Designing a nanobody against an Hsp20/alpha crystallin family protein from Bryobacterales

Target sequence: MQEKPKQLLVLFAAAPARQEVHWRPPVDVYRTPDGWLLKFELAGVRLEDISIHRQGGRVTVSGVRRDWVLEEGYHHHLMEIAYSRFERTVELPWDPGDVNIGVEYRDGILLIRLSEMRIRG

Starting nanobody (both chains numbered sequentially, without an antibody scheme): QVQLVESGGGLVQPGGSLRLSCAASGFSISGYSIGWYRQAPGKQRELVARFFPDIGALYADSVKGRFTISGDNAKNTVYLQMNSLKPEDTAVYYCNARRQPVGGNTRAPSYWGQGTQVTVSS

Predicted structure:
Amino acid sequence: MQEKPKQLLVLFAAAPARQEVHWRPPVDVYRTPDGWLLKFELAGVRLEDISIHRQGGRVTVSGVRRDWVLEEGYHHHLMEIAYSRFERTVELPWDPGDVNIGVEYRDGILLIRLSEMRIRG
Amino acid sequence: QVQLVESGGGLVQPGGSLRLSCAASGFSISGYSIGWYRQAPGKQRELVARFFPDIGALYADSVKGRFTISGDNAKNTVYLQMNSLKPEDTAVYYCNARRQPVGGNTRAPSYWGQGTQVTVSS
């Protein structure tokens, strides 16, 4: 026994303004012909629990992953899947400003596509 | 005095369209993600779509391709365009404002509107 249960920190949502981050989602970043594609692996995260924000060239994905499988009486034999609060930030090479942004969440994969806007001279 | 006021609900035939509005006062929507939820009788409230400033929107699978969320910062208003409406879209629709995280802070939703009824029936 050992670590506090993975769901514990979610129960104290009224805690200080910054909450402890429990895991960082994996991300793939693709350079596409007209911009960038960010692909975050968020398996098991509900759509309603996802937050996305951008500050200049930084894109942050955060939220909570809830463990719906746990029951009392289970012994932890091997525990590799992380739950509760997550956060991952990707720094783009520049502030894209005037890009077209598409967002999609499907099958536990969050896609954020940034496409350069064409400006006529 | 923070307020969210939904409007635009009504009765429409299947296949029809409605546009819902969520007008905010007392705060700027640019600092918040704005979500549309719906609740049918006897069911739990569910997220339909959420708009993240300077990013875009996520949609529930049941409404993808039919609903579009958009914002007008000058009017401090968020819209939900609902096309190809089905009887199962019948519900009270609620607007929700959730503070946009800064430095990784992901607090619970802050404000709810009172709701607007959408009824899809022949």

All structures and binding effects described here are computed, not measured.

Problem 1. What does the nanobody mutation N105Y, in CDR3, do?

Solution. Predicted affinity is about the same, so the starting design remains the incumbent, the best so far. Asn105 has no steady target contact. Tyrosine rests against target Arg18, as aromatic rings often do, but brings no clear benefit.

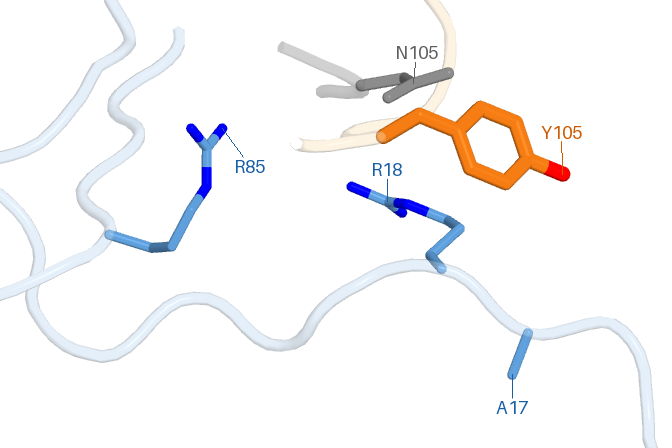
N105Y beside target Ala17, Arg18 and Arg85, with the old side chain gray, the new one orange and target residues blue. Only one of the repeated predictions is pictured each time, with dashes for its possible hydrogen bonds; a bond that most other predictions lack is treated as absent in the text.

Problem 2. How does I55L, in CDR2, fare?

Solution. It comes out far behind in the prediction and is dropped. Binder Ile55 packs against target Ile52 and Arg54, and leucine also reaches target His53 and Ile101. These contacts do not explain the loss, though leucine's different branching may fit poorly against the strands.

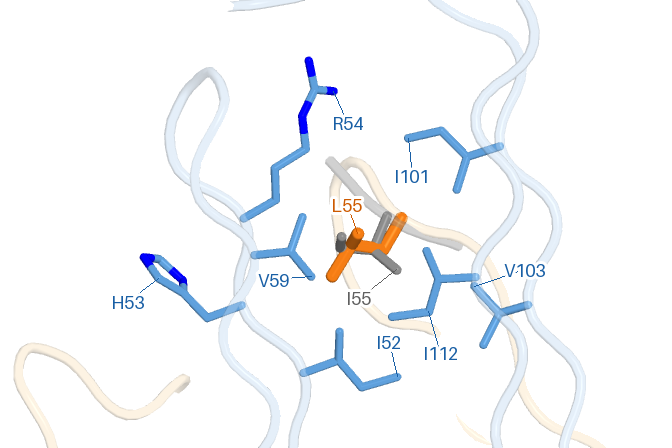
I55L with target Ile52, His53, Arg54 and Ile101.

Problem 3. What follows from L58F/P101L, in CDR2 and CDR3?

Solution. Predicted affinity is lower, and the incumbent stays. Binder Leu58 lies against target Leu47, Val103, Glu104 and Leu110; phenylalanine trades the last for target Tyr105. Binder Pro101 rests on target Ser51, whereas leucine makes a backbone hydrogen bond to target Ser62.

The pose also shifts: binder Tyr37 gains a hydrogen bond to target Glu48, while binder Lys64 loses one to the backbone of target Tyr105. Added bulk at either mutated position could be responsible.

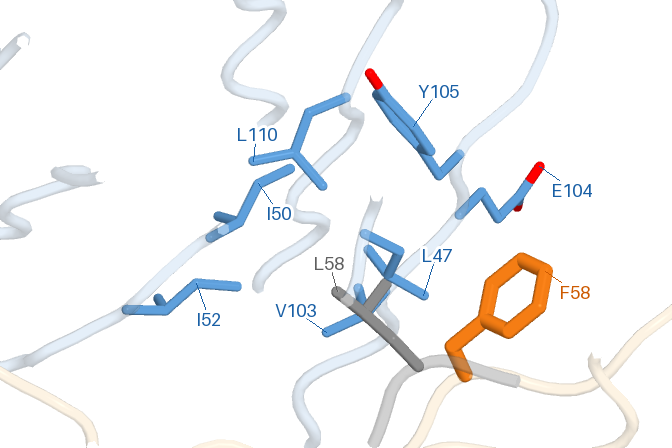
L58F with target Leu47, Val103, Glu104, Tyr105 and Leu110.

Problem 4. What is the effect of G103Y, in CDR3?

Solution. The prediction hardly moves, and glycine stays. Both residues merely graze target Arg18, so the ring apparently finds little to grip.

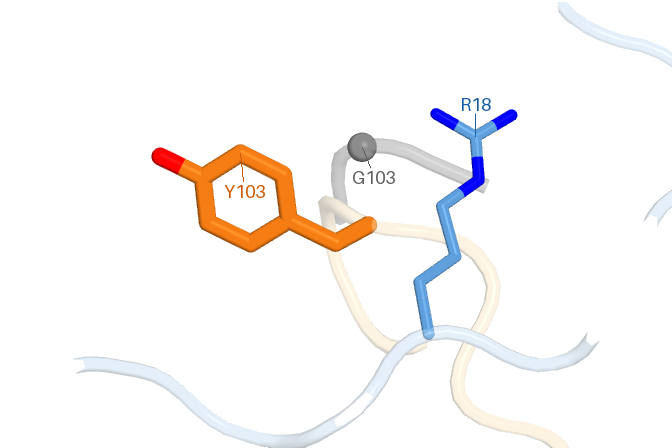
G103Y near target Arg18.

Problem 5. How does A57D/G103D, in CDR2 and CDR3, compare?

Solution. Predicted affinity is far lower, and the pair is discarded. In the incumbent, Ala57 brushes target Val103 and Gly103 brushes target Arg18; the variant cannot be placed reliably. A charge beside the hydrophobic valine may be costly, but neither mutation is tested alone.

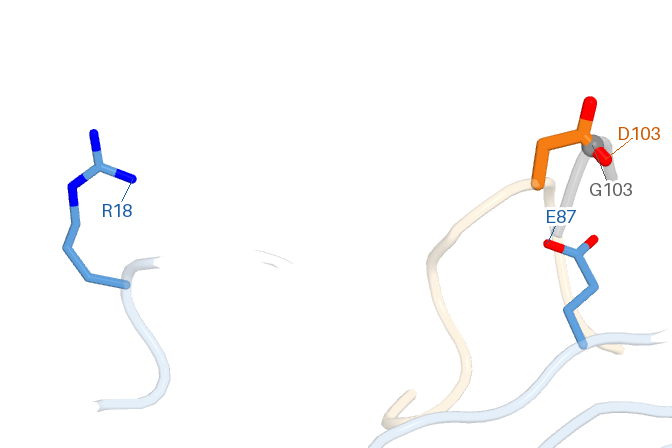
G103D with target Arg18 and Glu87.

Problem 6. Does G104S, in CDR3, make a difference?

Solution. It comes out about level in the prediction and is not kept. Binder Gly104 only skims target Arg18, Arg85 and Glu87, and serine has no lasting contact, suggesting those touches matter little.

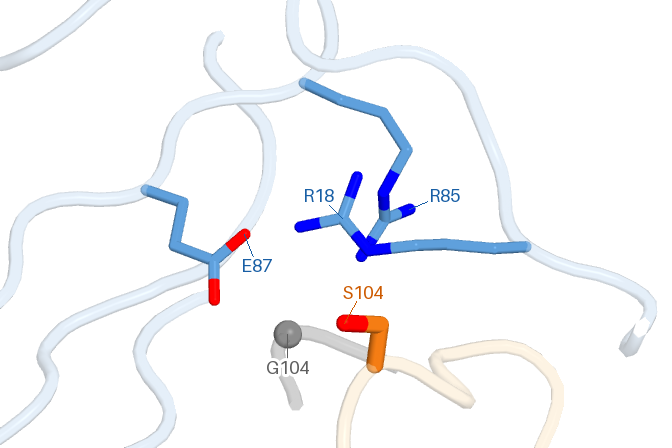
G104S with target Arg18, Arg85 and Glu87.

Problem 7. What happens with I55L/L58A, both in CDR2?

Solution. This step falls far behind the incumbent in the prediction and is set aside. The original side chains cover target residues including Ile52, Leu47 and Val103, while the variant has no dependable pose. Alanine probably gives up hydrophobic packing, but I55L alone already produces a large loss.

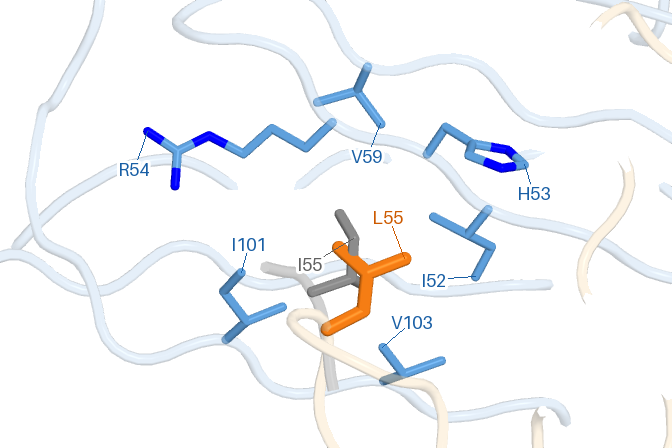
I55L among target Ile52, Arg54, Ile101 and Val103.

Problem 8. Where does L58W/N105E, in CDR2 and CDR3, land?

Solution. Far behind in the prediction, so the incumbent stands. No convincing pose emerges. Since binder Leu58 sits against target Leu47, Val103 and Leu110 while binder Asn105 lacks a steady partner, crowding by tryptophan is plausible, although the glutamate may contribute.

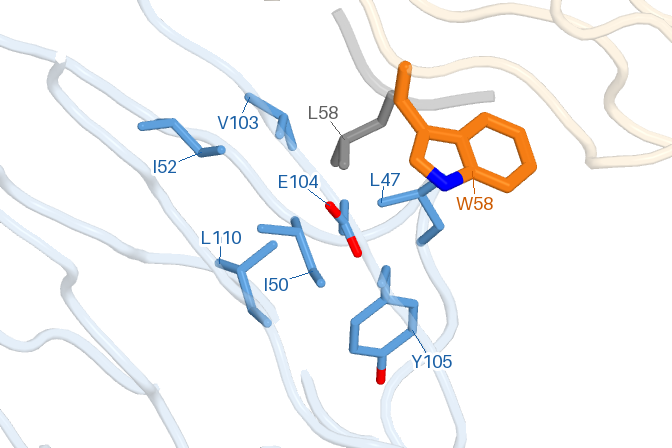
L58W with target Leu47, Val103 and Leu110.

Problem 9. What does P101V/G104T do in CDR3?

Solution. Predicted affinity is essentially unchanged, and neither mutation is kept. Valine loses proline's contact with target Ser51, while neighbouring binder Val102 gains one with target His53, perhaps compensating. Threonine, like the glycine before it, only grazes the target, now at Glu20 and Glu87.

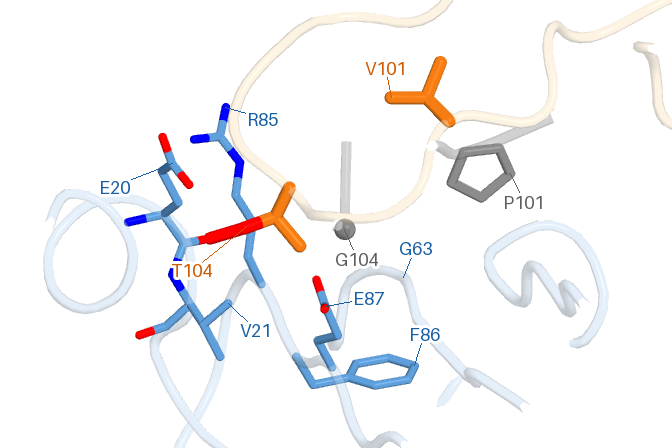
P101V/G104T near target Glu20, Arg85 and Glu87, with the old binder laid onto the new pose.

Problem 10. How does D54E/I55A, in CDR2, fare?

Solution. It comes out ahead in the prediction and becomes the incumbent. Binder Asp54 scarcely reaches target Arg54, whereas the longer glutamate forms a salt bridge and a backbone hydrogen bond with it. Binder Ala55 retains isoleucine's contact with target Ile52 but not Arg54. Binder Leu58 gains target Ile50 and leaves Glu104 and Leu110.

The smaller alanine may make room for the charge pair, but the two mutations' contributions cannot be separated.

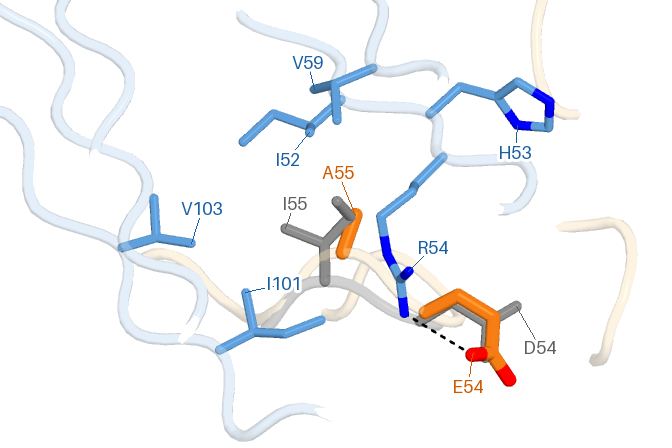
D54E/I55A with target Ile52, His53, Arg54 and Ile101.

Problem 11. What comes of F52Y/A57N, also in CDR2?

Solution. Predicted affinity is much lower, so both are discarded. Binder Phe52 lies on target Ser51 and Ile52, and binder Ala57 lightly touches target Val103; the variant's placement is uncertain. Both mutations add size and polarity near hydrophobic residues, and either could be to blame.

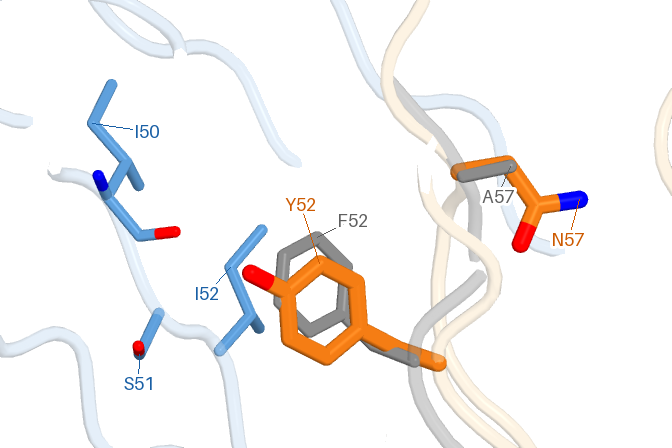
F52Y/A57N laid onto the earlier design's pose, with target Ile50, Ser51 and Ile52.

Problem 12. How does Q100N/G104A, in CDR3, compare?

Solution. Predicted affinity is higher, and both mutations join the incumbent. Binder Gln100 hydrogen-bonds to target His53, while the shorter asparagine packs against it. Alanine loses glycine's faint contacts with target Ser62 and Gly63. The contacts offer no clear reason for the gain, and neither mutation can be credited alone.

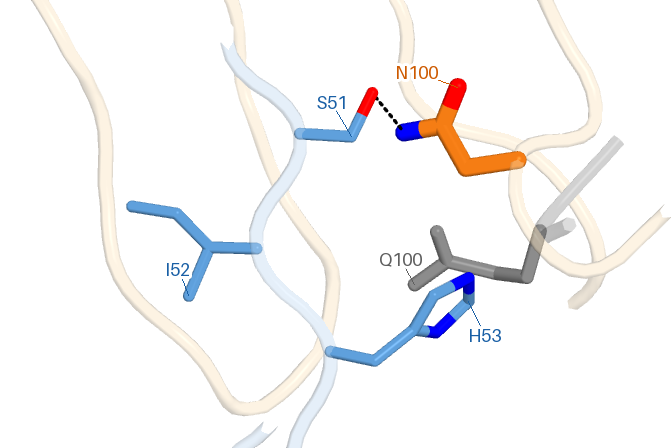
Q100N with target Ser51, Ile52 and His53.

Problem 13. What is the effect of R107N, in CDR3?

Solution. The prediction is about even, and arginine stays. Neither side chain holds a target contact, so this charge seems unimportant to the interface.

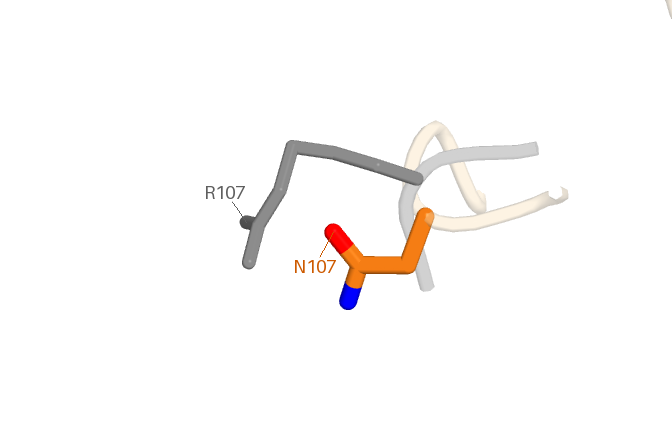
R107N, with no target residue close enough to draw.

Problem 14. What does A57S, in CDR2, do?

Solution. Predicted affinity holds roughly steady, leaving the incumbent in place. Serine, like alanine, just brushes target Val103. A small polar group appears tolerable here.

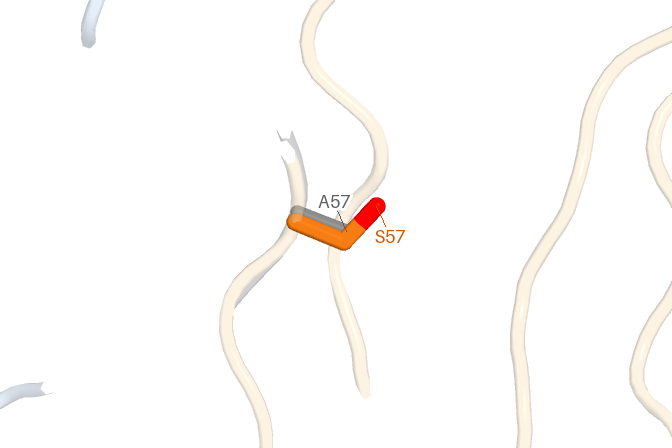
A57S, with no target residue within drawing range.

Problem 15. What happens with G103P, in CDR3?

Solution. This step comes out ahead in the prediction and is kept. Glycine grazes target Gln19, and proline has no steady contact, so direct contacts do not explain the gain. Proline may restrict the loop to a useful shape, which tyrosine at this position would do less effectively.

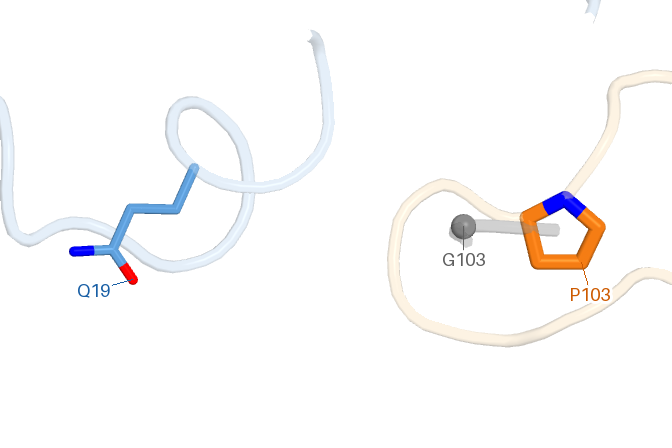
G103P near target Gln19.

The best design overall carries D54E/I55A/Q100N/G103P/G104A, has a confidently modelled interface and comes out far ahead of the start in the prediction: QVQLVESGGGLVQPGGSLRLSCAASGFSISGYSIGWYRQAPGKQRELVARFFPEAGALYADSVKGRFTISGDNAKNTVYLQMNSLKPEDTAVYYCNARRNPVPANTRAPSYWGQGTQVTVSS

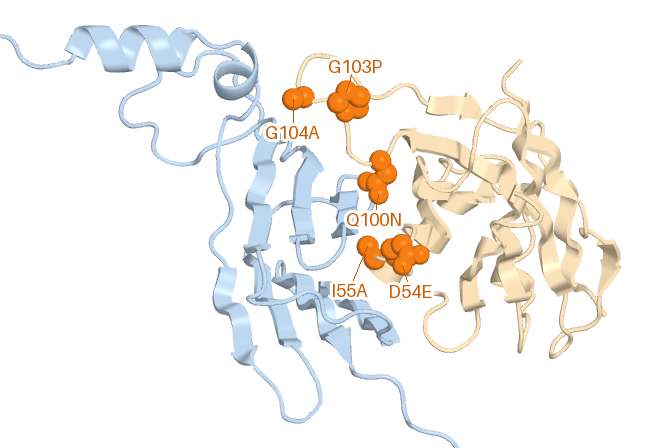
The whole final complex, with the target pale blue, the binder pale orange and side chains that differ from the start as orange spheres.

The predictions favor a binder that follows the target strand from Ile50 to Arg54 with both polar and hydrophobic contacts. Binder Arg98 hydrogen-bonds to target Ser51 and the backbone of Glu48 and Ile50. Binder Asn100 bonds to the backbone of target Ile52 in the final model, and binder Glu54 pairs with target Arg54. Packing comes from the binder's aromatic Phe52, small Ala55, Pro101 and framework Leu47, with its medium-sized Leu58 covering target Leu47, Ile50 and Val103.

On the binder, the predictions also favor proline at 103 and a small residue at 57, and argue against leucine at 55. Tyrosine at 52, aspartate or asparagine at 57, and alanine or aromatic rings at 58 are suspect, though tested only in pairs. Changes at 104, 105 and 107 offer little on their own.